# Side-chain changes in a minibinder against the FAD-binding domain of apf9

The target is the FAD-binding PCMH-type domain of the FAD-linked oxidoreductase apf9 from Gibberella fujikuroi.

Target sequence: IGNSPVYVVNVTCEEDITRGIKFAQEKNLRLVVKSTGHDSQQRSTGYGSLSIWLHNFRKGFRFQGHNPVLATCPKSGWKGSTLTINGGYSWRDIYPAAQKQGLIVIGGLDRGPCSTGGWTQGGGHSPGTHYFGIGADQVLSARVVLASGKIVVASPCENEDLFFAIRGGGGGTFGVVTEITVKTYPT

Starting binder sequence: MRGEELLALAERLAREGKTRDEIGEILLRRFYPERSERDRRRMQEVAAVYIAADQFPEIREYLDARVAFYREYGLPLDPERLFSFPD

Co-folded model of the target and the binder:
């Protein structure tokens, strides 16, 4: 298993994600999702990898005074306000935006992990570590792009086992999360 | 060897329609005699992955390709190496 190459896909649309996943499958590459800028400290485990780089996939934030997931999933249970993040934002992007709204997001402790995916499999800080850089209990739903181009919603009521897997660190293996809805709290 | 048996059992149980909790507990009892909280969580994650793979052909294909790669190069079919578990 010598020195396998490291590949990067600069994602600007969901099709780029699908192509990347298929390429990783065809070449037996480990899939890594990143949202930060240039990463000069990327590490190889000796088994080639493909990085899905979400930095340039930025569709925005939506703050809501309610939990939209409740409309289709009473099990969500969260009756407070929420933030829906669509794109490869980091917590450095998100914390100031929430503060402007008088809100707190309980996110990752460092500024590096992206809100929709940002971990290094096998070699990263252990909790790669949570796939989102946020505690699993803060995530109310996720939008997942699969290799075929199929888009699925994962929530307590819809594809719940997938929802469990992606919050537990397994999601980066099987698809790419492009959107999450999370809890927010008043300051 | 242990990894191959574990993964095969997870796949079979998911195909049989068992729940995440049922699969996780069966895997835990059979392969992790200490039954730590960490191991319980990890077996729940393995179960969830195989249930999802049973539901979505895209996930099944990717998982199978990764397992085949490990097998071809003699790499450990260890859940810790195949999956990214939270600590």
């Amino acid at each position: 298993i010598g020195n396998s190459p490291v590949y990067v896909v600069n994602v600007t649309c969901e099709e780029d994600i699908t192509r990347g996943i298929k390429f990783a499958q065809e070449k037996n590459l480990r899939l890594v999702v990143k949202s930060t800028g240039h990463d000069s400290q990327q590490r190889s485990t000796g088994y080639g990898s493909l990085s899905i780089w979400l930095h340039n996939f930025r569709k925005g934030f939506r703050f809501q005074g309610h939990n939209p997931v409740l409309a289709t999933c009473p099990k969500s249970g969260w009756k407070g306000s929420t933030l829906t993040i669509n794109g490869g934002y980091s917590w450095r992007d998100i914390y100031p935006a929430a503060q402007k709204q008088g809100l707190i997001v309980i996110g990752g402790l460092d500024r590096g992990p992206c809100s929709t995916g940002g971990w290094t499999q096998g070699g990263g800080h252990s909790p790669g570590t949570h796939y989102f850089g946020i505690g699993a209990d803060q995530v109310l739903s996720a939008r997942v792009v699969l290799a075929s181009g199929k888009i699925v919603v994962a929530s307590p009521c819809e594809n719940e086992d997938l929802f469990f897997a992606i919050r537990g660190g397994g999601g980066g293996t099987f698809g790419v999360v492009t959107e999450i809805t999370v809890k927010t709290y008043p300051t | 060897m242990r990894g191959e048996e574990l993964l095969a059992l997870a796949e079979r149980l998911a195909r049989e329609g068992k729940t995440r909790d049922e699969i996780g507990e069966i895997l835990l009892r059979r392969f992790y005699p200490e039954r730590s909280e960490r191991d319980r969580r990890r077996m729940q994650e393995v179960a969830a992955v195989y249930i999802a793979a049973d539901q979505f052909p895209e996930i099944r294909e990717y998982l199978d390709a990764r397992v085949a790669f490990y097998r071809e190069y003699g790499l450990p079919l260890d859940p810790e190496r195949l999956f990214s578990f939270p600590d």

Every structure and every shift in binding described here is a computed prediction, not a measurement.

## Helices 3 and 4 and the loop between them

The first variant carries p.Gln44Tyr in binder helix 3, where the glutamine rests against target Phe164. It is a poorer predicted binder than the parent sequence and is set aside. No reliable bound pose emerges, so the contacts cannot explain the loss.

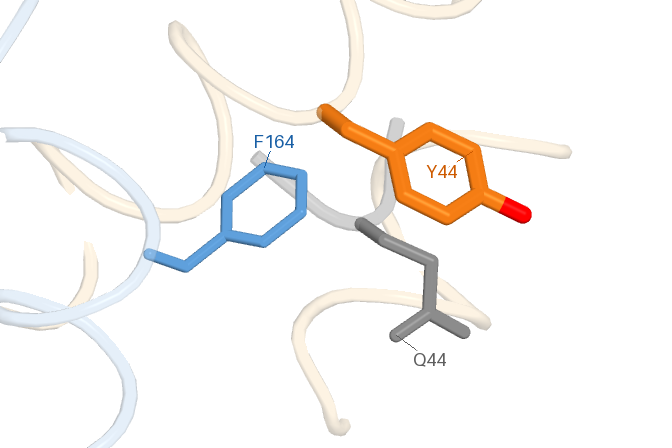
Binder change p.Gln44Tyr beside target Phe164, with the old side chain gray, the new one orange and the target blue. In every panel, a dashed line is a polar contact in that particular model; the text counts only contacts that most of the models share.

Next comes p.Ala48Tyr + p.Glu58Met + p.Glu61Asn. Binder Ala48 sits against target Phe164 and Ala165. In binder helix 4, Glu58 touches target Leu146 and hydrogen-bonds to target Ser148, while Glu61 grazes target Gln25. This far poorer predicted binder has no dependable pose and is dropped. Crowding at position 48 or loss of either glutamate could be responsible.

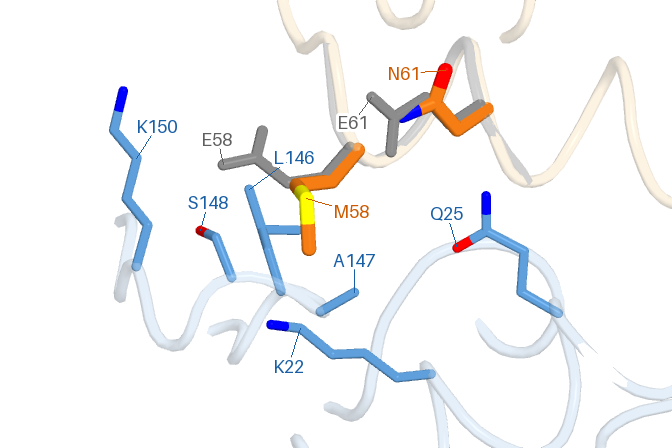
Binder changes p.Glu58Met + p.Glu61Asn, overlaid on the parent pose, near target Gln25, Leu146, Ser148 and Lys150.

The single change p.Glu61Lys replaces the glutamate that brushes target Gln25. The result is a poorer predicted binder, and the parent sequence stays. The variant cannot be placed with confidence. So faint a contact explains little, though losing the negative charge may matter.

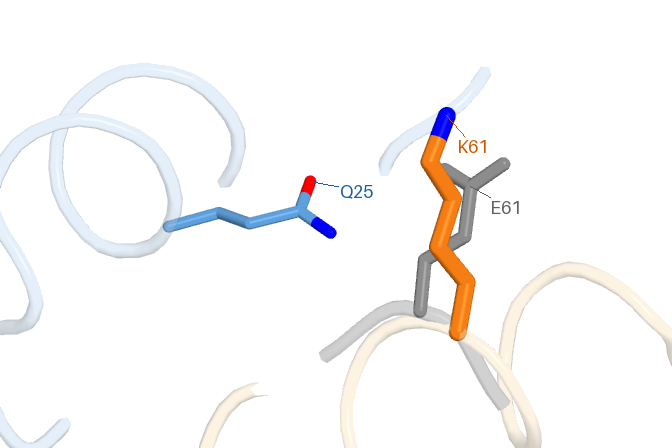
Binder change p.Glu61Lys beside target Gln25.

In p.Phe56Ile + p.Ala65Arg + p.Phe69Leu, the binder's loop residue Phe56 starts against target Leu146, Val152 and Asn159. Binder Phe69 touches target Asn28, which binder Ala65 only just reaches. The combination is a far poorer predicted binder and is discarded. Its pose is uncertain, and no one change can be blamed.

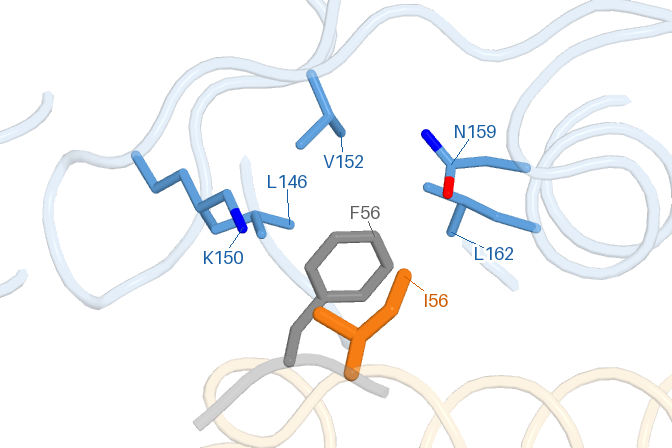
Binder change p.Phe56Ile among target Leu146, Val152, Asn159 and Leu162.

## Around target Leu31 and Phe164

The change p.Tyr62Gly removes a helix 4 side chain that lies against target Ala24, Gln25, Leu31 and Phe174 and hydrogen-bonds to the target backbone at Leu29 and Leu31. It makes a poorer predicted binder and is not kept. No trustworthy pose remains, suggesting that this parent sequence relies on the tyrosine to position itself.

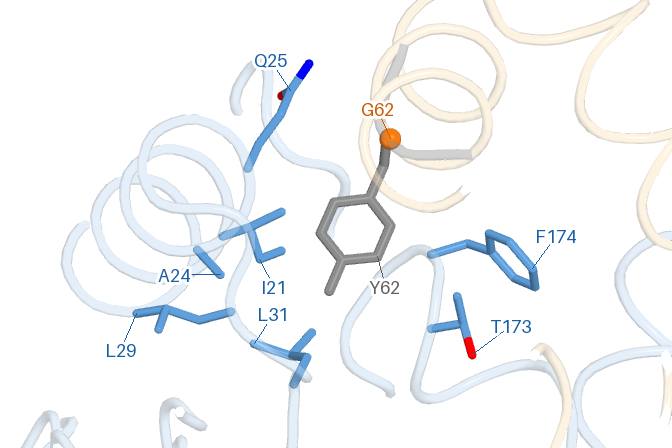
Binder change p.Tyr62Gly, overlaid on the parent pose, with target Ala24, Gln25, Leu29, Leu31 and Phe174.

The next variant is p.Arg20Asn + p.Glu61Tyr + p.Leu75Gly. Arg20, in binder helix 2, forms salt bridges with target Glu160 and Asp161 and leans on target Phe164. Binder Glu61 skims target Gln25, and the binder's loop residue Leu75 meets target Tyr47. This is a far poorer predicted binder, so the parent sequence stands. No reliable pose is found. Asparagine lacks the charge to pair with the acidic patch, a plausible cause, but the other changes may contribute.

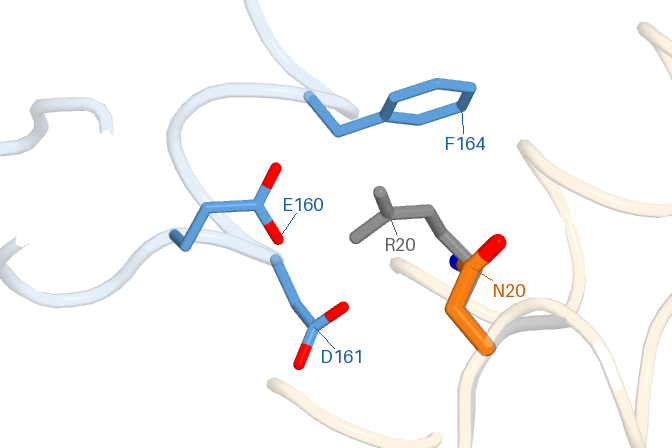
Binder change p.Arg20Asn, overlaid on the parent pose, facing target Glu160, Asp161 and Phe164.

Now take p.Glu45Val + p.Arg66Gln + p.Tyr73Arg. Glu45, in binder helix 3, lies against target Gly168. In binder helix 4, Arg66 touches the like-charged target Arg30, and Tyr73 has no lasting contact. The variant is a far better predicted binder and becomes the parent sequence.

Binder Val45 covers target Gly168 and Gly169, binder Gln66 lightly touches target Arg30, Gln121, Gly122 and Thr173, and binder Arg73 has no steady partner. The pose shifts: binder Leu63 moves from target Phe174 to Thr173, binder Tyr62 leaves target Gln25, and binder Phe69 leaves target Asn28. Valine probably suits the glycine loop better than a carboxylate that must shed water, and glutamine may relieve charge repulsion, but neither effect is isolated.

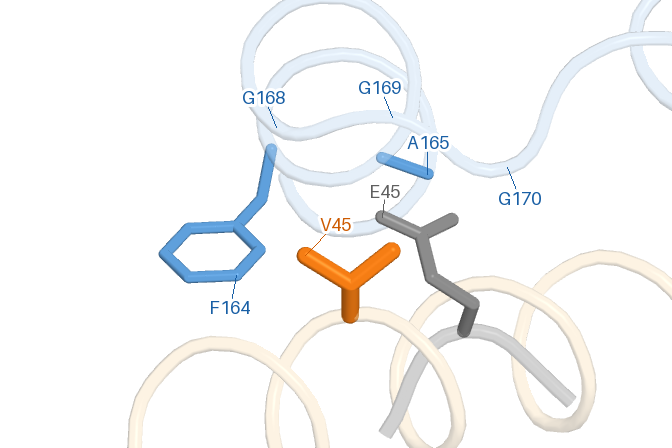
Binder change p.Glu45Val beside target Phe164, Gly168, Gly169 and Gly170.

On this parent sequence, p.Tyr62Gly removes a tyrosine that touches target Leu31, Gly172 and Thr173 and hydrogen-bonds to the backbone of that leucine. The variant is a better predicted binder and is carried forward. The glycine only grazes target Gln25, Gln121 and Thr173. Elsewhere, binder Val49 gains target Gly170, binder Gln66 replaces Leu63 against target Thr173, and binder Glu72 hydrogen-bonds to target Asn28. In the shifted pose, removing the ring may let its neighbours settle closer, which would explain why the same change has opposite effects in two backgrounds.

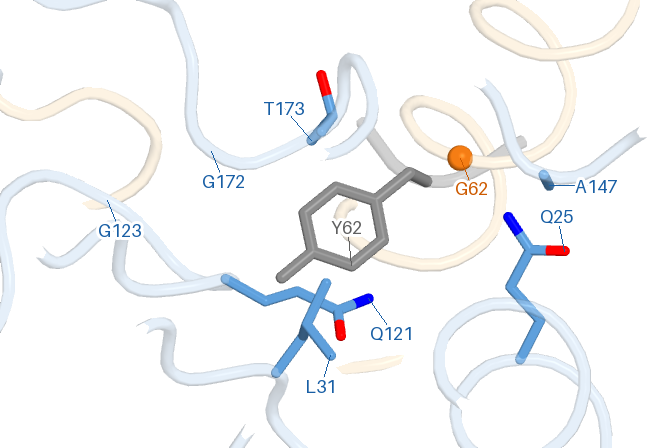
Binder change p.Tyr62Gly near target Gln25, Leu31, Gln121, Gly172 and Thr173.

## The binder loops and the end of helix 3

In the binder's tail, p.Ser84Leu replaces a serine that hydrogen-bonds to the backbone of target Gly124 and, through its own backbone, to target Gly169. The variant is a comparable predicted binder and is not adopted. Leucine keeps the backbone bond and rests on target Trp119 and Thr120, so new packing may offset the lost side-chain hydrogen bond.

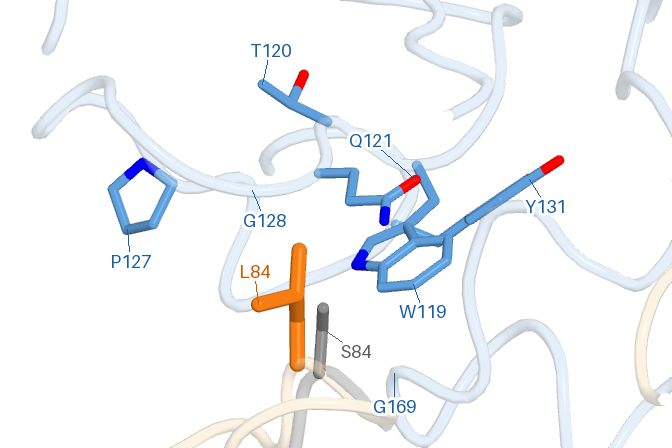
Binder change p.Ser84Leu with target Trp119, Thr120 and Gly169.

The variant p.Ile51Lys + p.Glu58Val + p.Glu80Leu follows. Binder Ile51 touches target Asp161, binder Glu58 meets target Leu146 and hydrogen-bonds to target Ser148, and binder Glu80 brushes target Gly123 and Gly124. It is a far poorer predicted binder and is dropped. No convincing pose forms. Losing the polar contact at position 58 is one possible reason, though these changes cannot be separated.

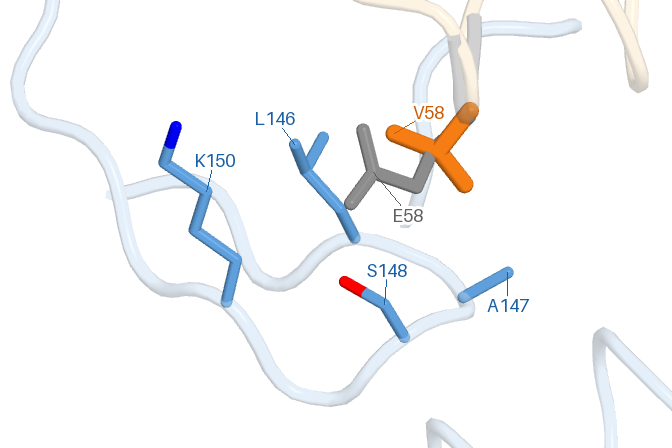
Binder change p.Glu58Val, overlaid on the parent pose, beside target Leu146, Ser148 and Lys150.

Made alone, p.Phe56Ile replaces a loop ring that now rests on target Val152 and Asn159. This gives a better predicted binder and a new parent sequence. Isoleucine makes only glancing contact with target Leu146, Asn159 and Leu162, but binder Ile59 gains packing on that last leucine. Binder Val45 loses contact with target Phe164, and binder Glu58 loses its hydrogen bond to target Ser148. The smaller side chain may help indirectly, by letting binder Ile59 sit deeper in the hydrophobic patch.

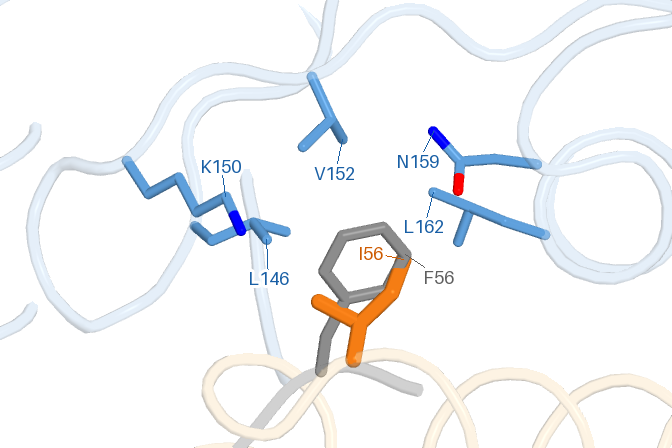
Binder change p.Phe56Ile with target Leu146, Val152, Asn159 and Leu162.

The change p.Ile51Arg alters the helix 3 residue lying against target Asp161. As a predicted binder it is about equal to the parent sequence, which is retained. Arginine forms a salt bridge with that aspartate, and binder Ala52 and Gln55 also gain contacts to it, while binder Arg73 stops packing against target Tyr47. The salt bridge may only repay the cost of taking water from its charges.

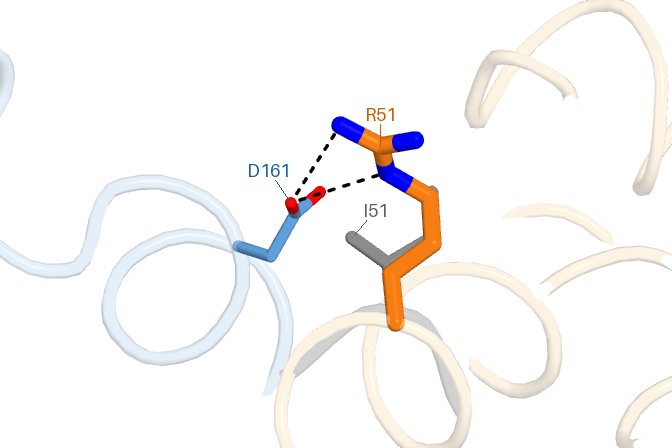
Binder change p.Ile51Arg facing target Asp161.

## The binder tail and the end of helix 4

With p.Arg81Ala, a loop arginine with no persistent target contact is shortened. The variant is a similar predicted binder and is not carried forward. Alanine just reaches target Gly123, and the side chain here seems to contribute little.

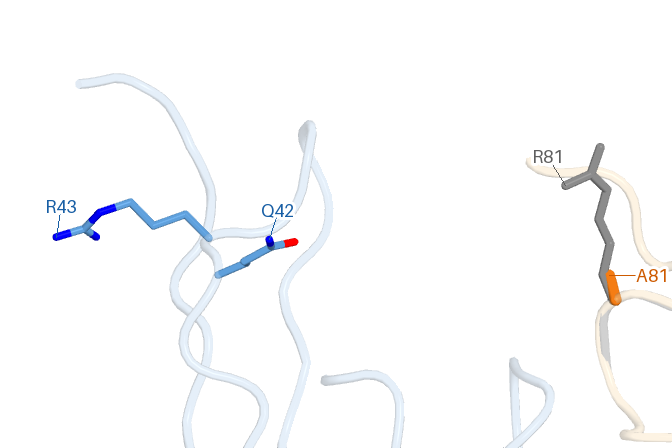
Binder change p.Arg81Ala with target Gln42 and Arg43.

In p.Glu72Lys + p.Arg81Ser + p.Asp87Pro, binder Glu72 starts with a hydrogen bond to target Asn28, while the two tail residues have no stable partners. The outcome is a poorer predicted binder, leaving the parent sequence in place. None of the new residues holds a contact, and binder Arg73 loses its hydrogen bond to the backbone of target Asn28. Losing both bonds to that asparagine is a likely cause, although the tail changes are not excluded.

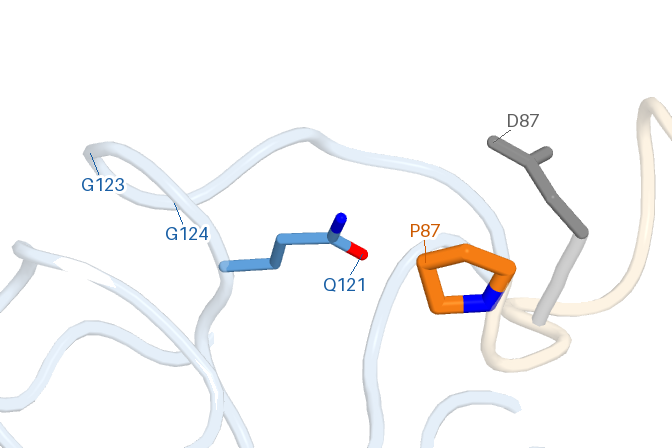
Binder change p.Asp87Pro with target Gln121, Gly123 and Gly124.

## Target Lys150 and Phe164

The change p.Glu58Ile replaces a glutamate that now lies against target Leu146 and Lys150, forming a salt bridge with the lysine. It yields a far poorer predicted binder and is rejected. No reliable pose is obtained. The carboxylate probably matters, which also fits the combined variants carrying methionine or valine here.

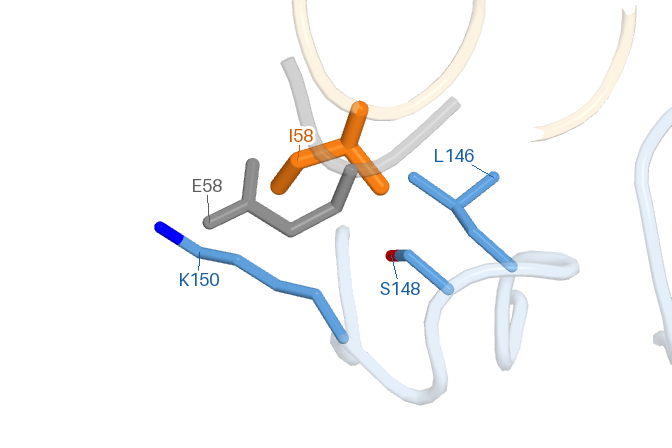
Binder change p.Glu58Ile beside target Leu146, Ser148 and Lys150.

On the current parent sequence, p.Gln44Tyr again replaces the glutamine against target Phe164. This time the variant is an essentially unchanged predicted binder, and glutamine stays. Tyrosine touches the same phenylalanine, so this background apparently accommodates the ring without benefiting from it.

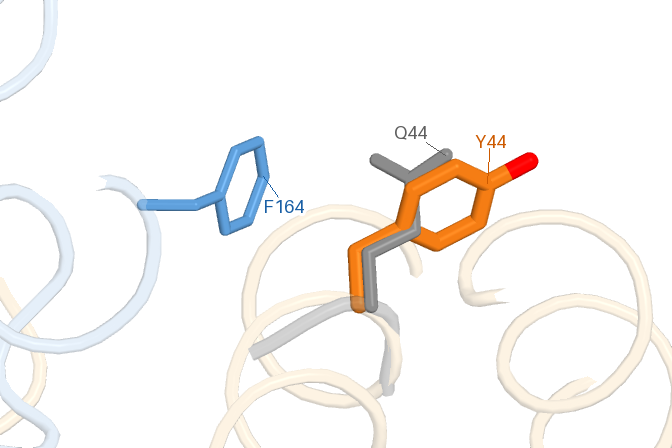
Binder change p.Gln44Tyr against target Phe164.

## The interface as a whole

The best design carries p.Glu45Val + p.Phe56Ile + p.Tyr62Gly + p.Arg66Gln + p.Tyr73Arg. It is a far better predicted binder than the start, with a confidently modelled interface.

Final binder sequence: MRGEELLALAERLAREGKTRDEIGEILLRRFYPERSERDRRRMQVVAAVYIAADQIPEIREGLDAQVAFYRERGLPLDPERLFSFPD

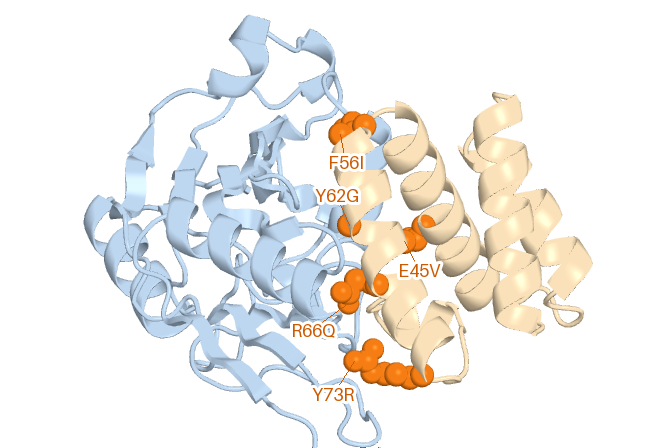
The whole final complex, with the target pale blue, the binder pale orange and side chains that differ from the start as orange spheres.

The predictions favor a compact, nonpolar centre. Binder Val45 and Val49 cover the target's Gly168 to Gly170 loop, binder Ala48 fits against target Phe164 and Ala165, and binder Ile59 meets target Leu146, Leu162 and Phe174. Complementary charges flank this centre, with binder Arg20 at target Glu160 and Asp161, and binder Glu58 at target Lys150. Along binder helix 4, neutral Gln66 hydrogen-bonds to the backbone of target Leu29 and Leu31, binder Phe69 rests on target Arg30 and Tyr47, and binder Glu72 and Arg73 supply hydrogen bonds to target Asn28.

In this pose, the predictions prefer isoleucine at binder position 56 and glycine at 62 to the original aromatic rings, and show no gain from the single changes at 44, 51, 81 and 84. They argue most clearly against a hydrophobic replacement for binder Glu58. More tentatively, because the evidence comes from combined changes, they disfavor an acid at binder position 45, bulk at 48, a positive charge at 66 or 72, and loss of binder Arg20.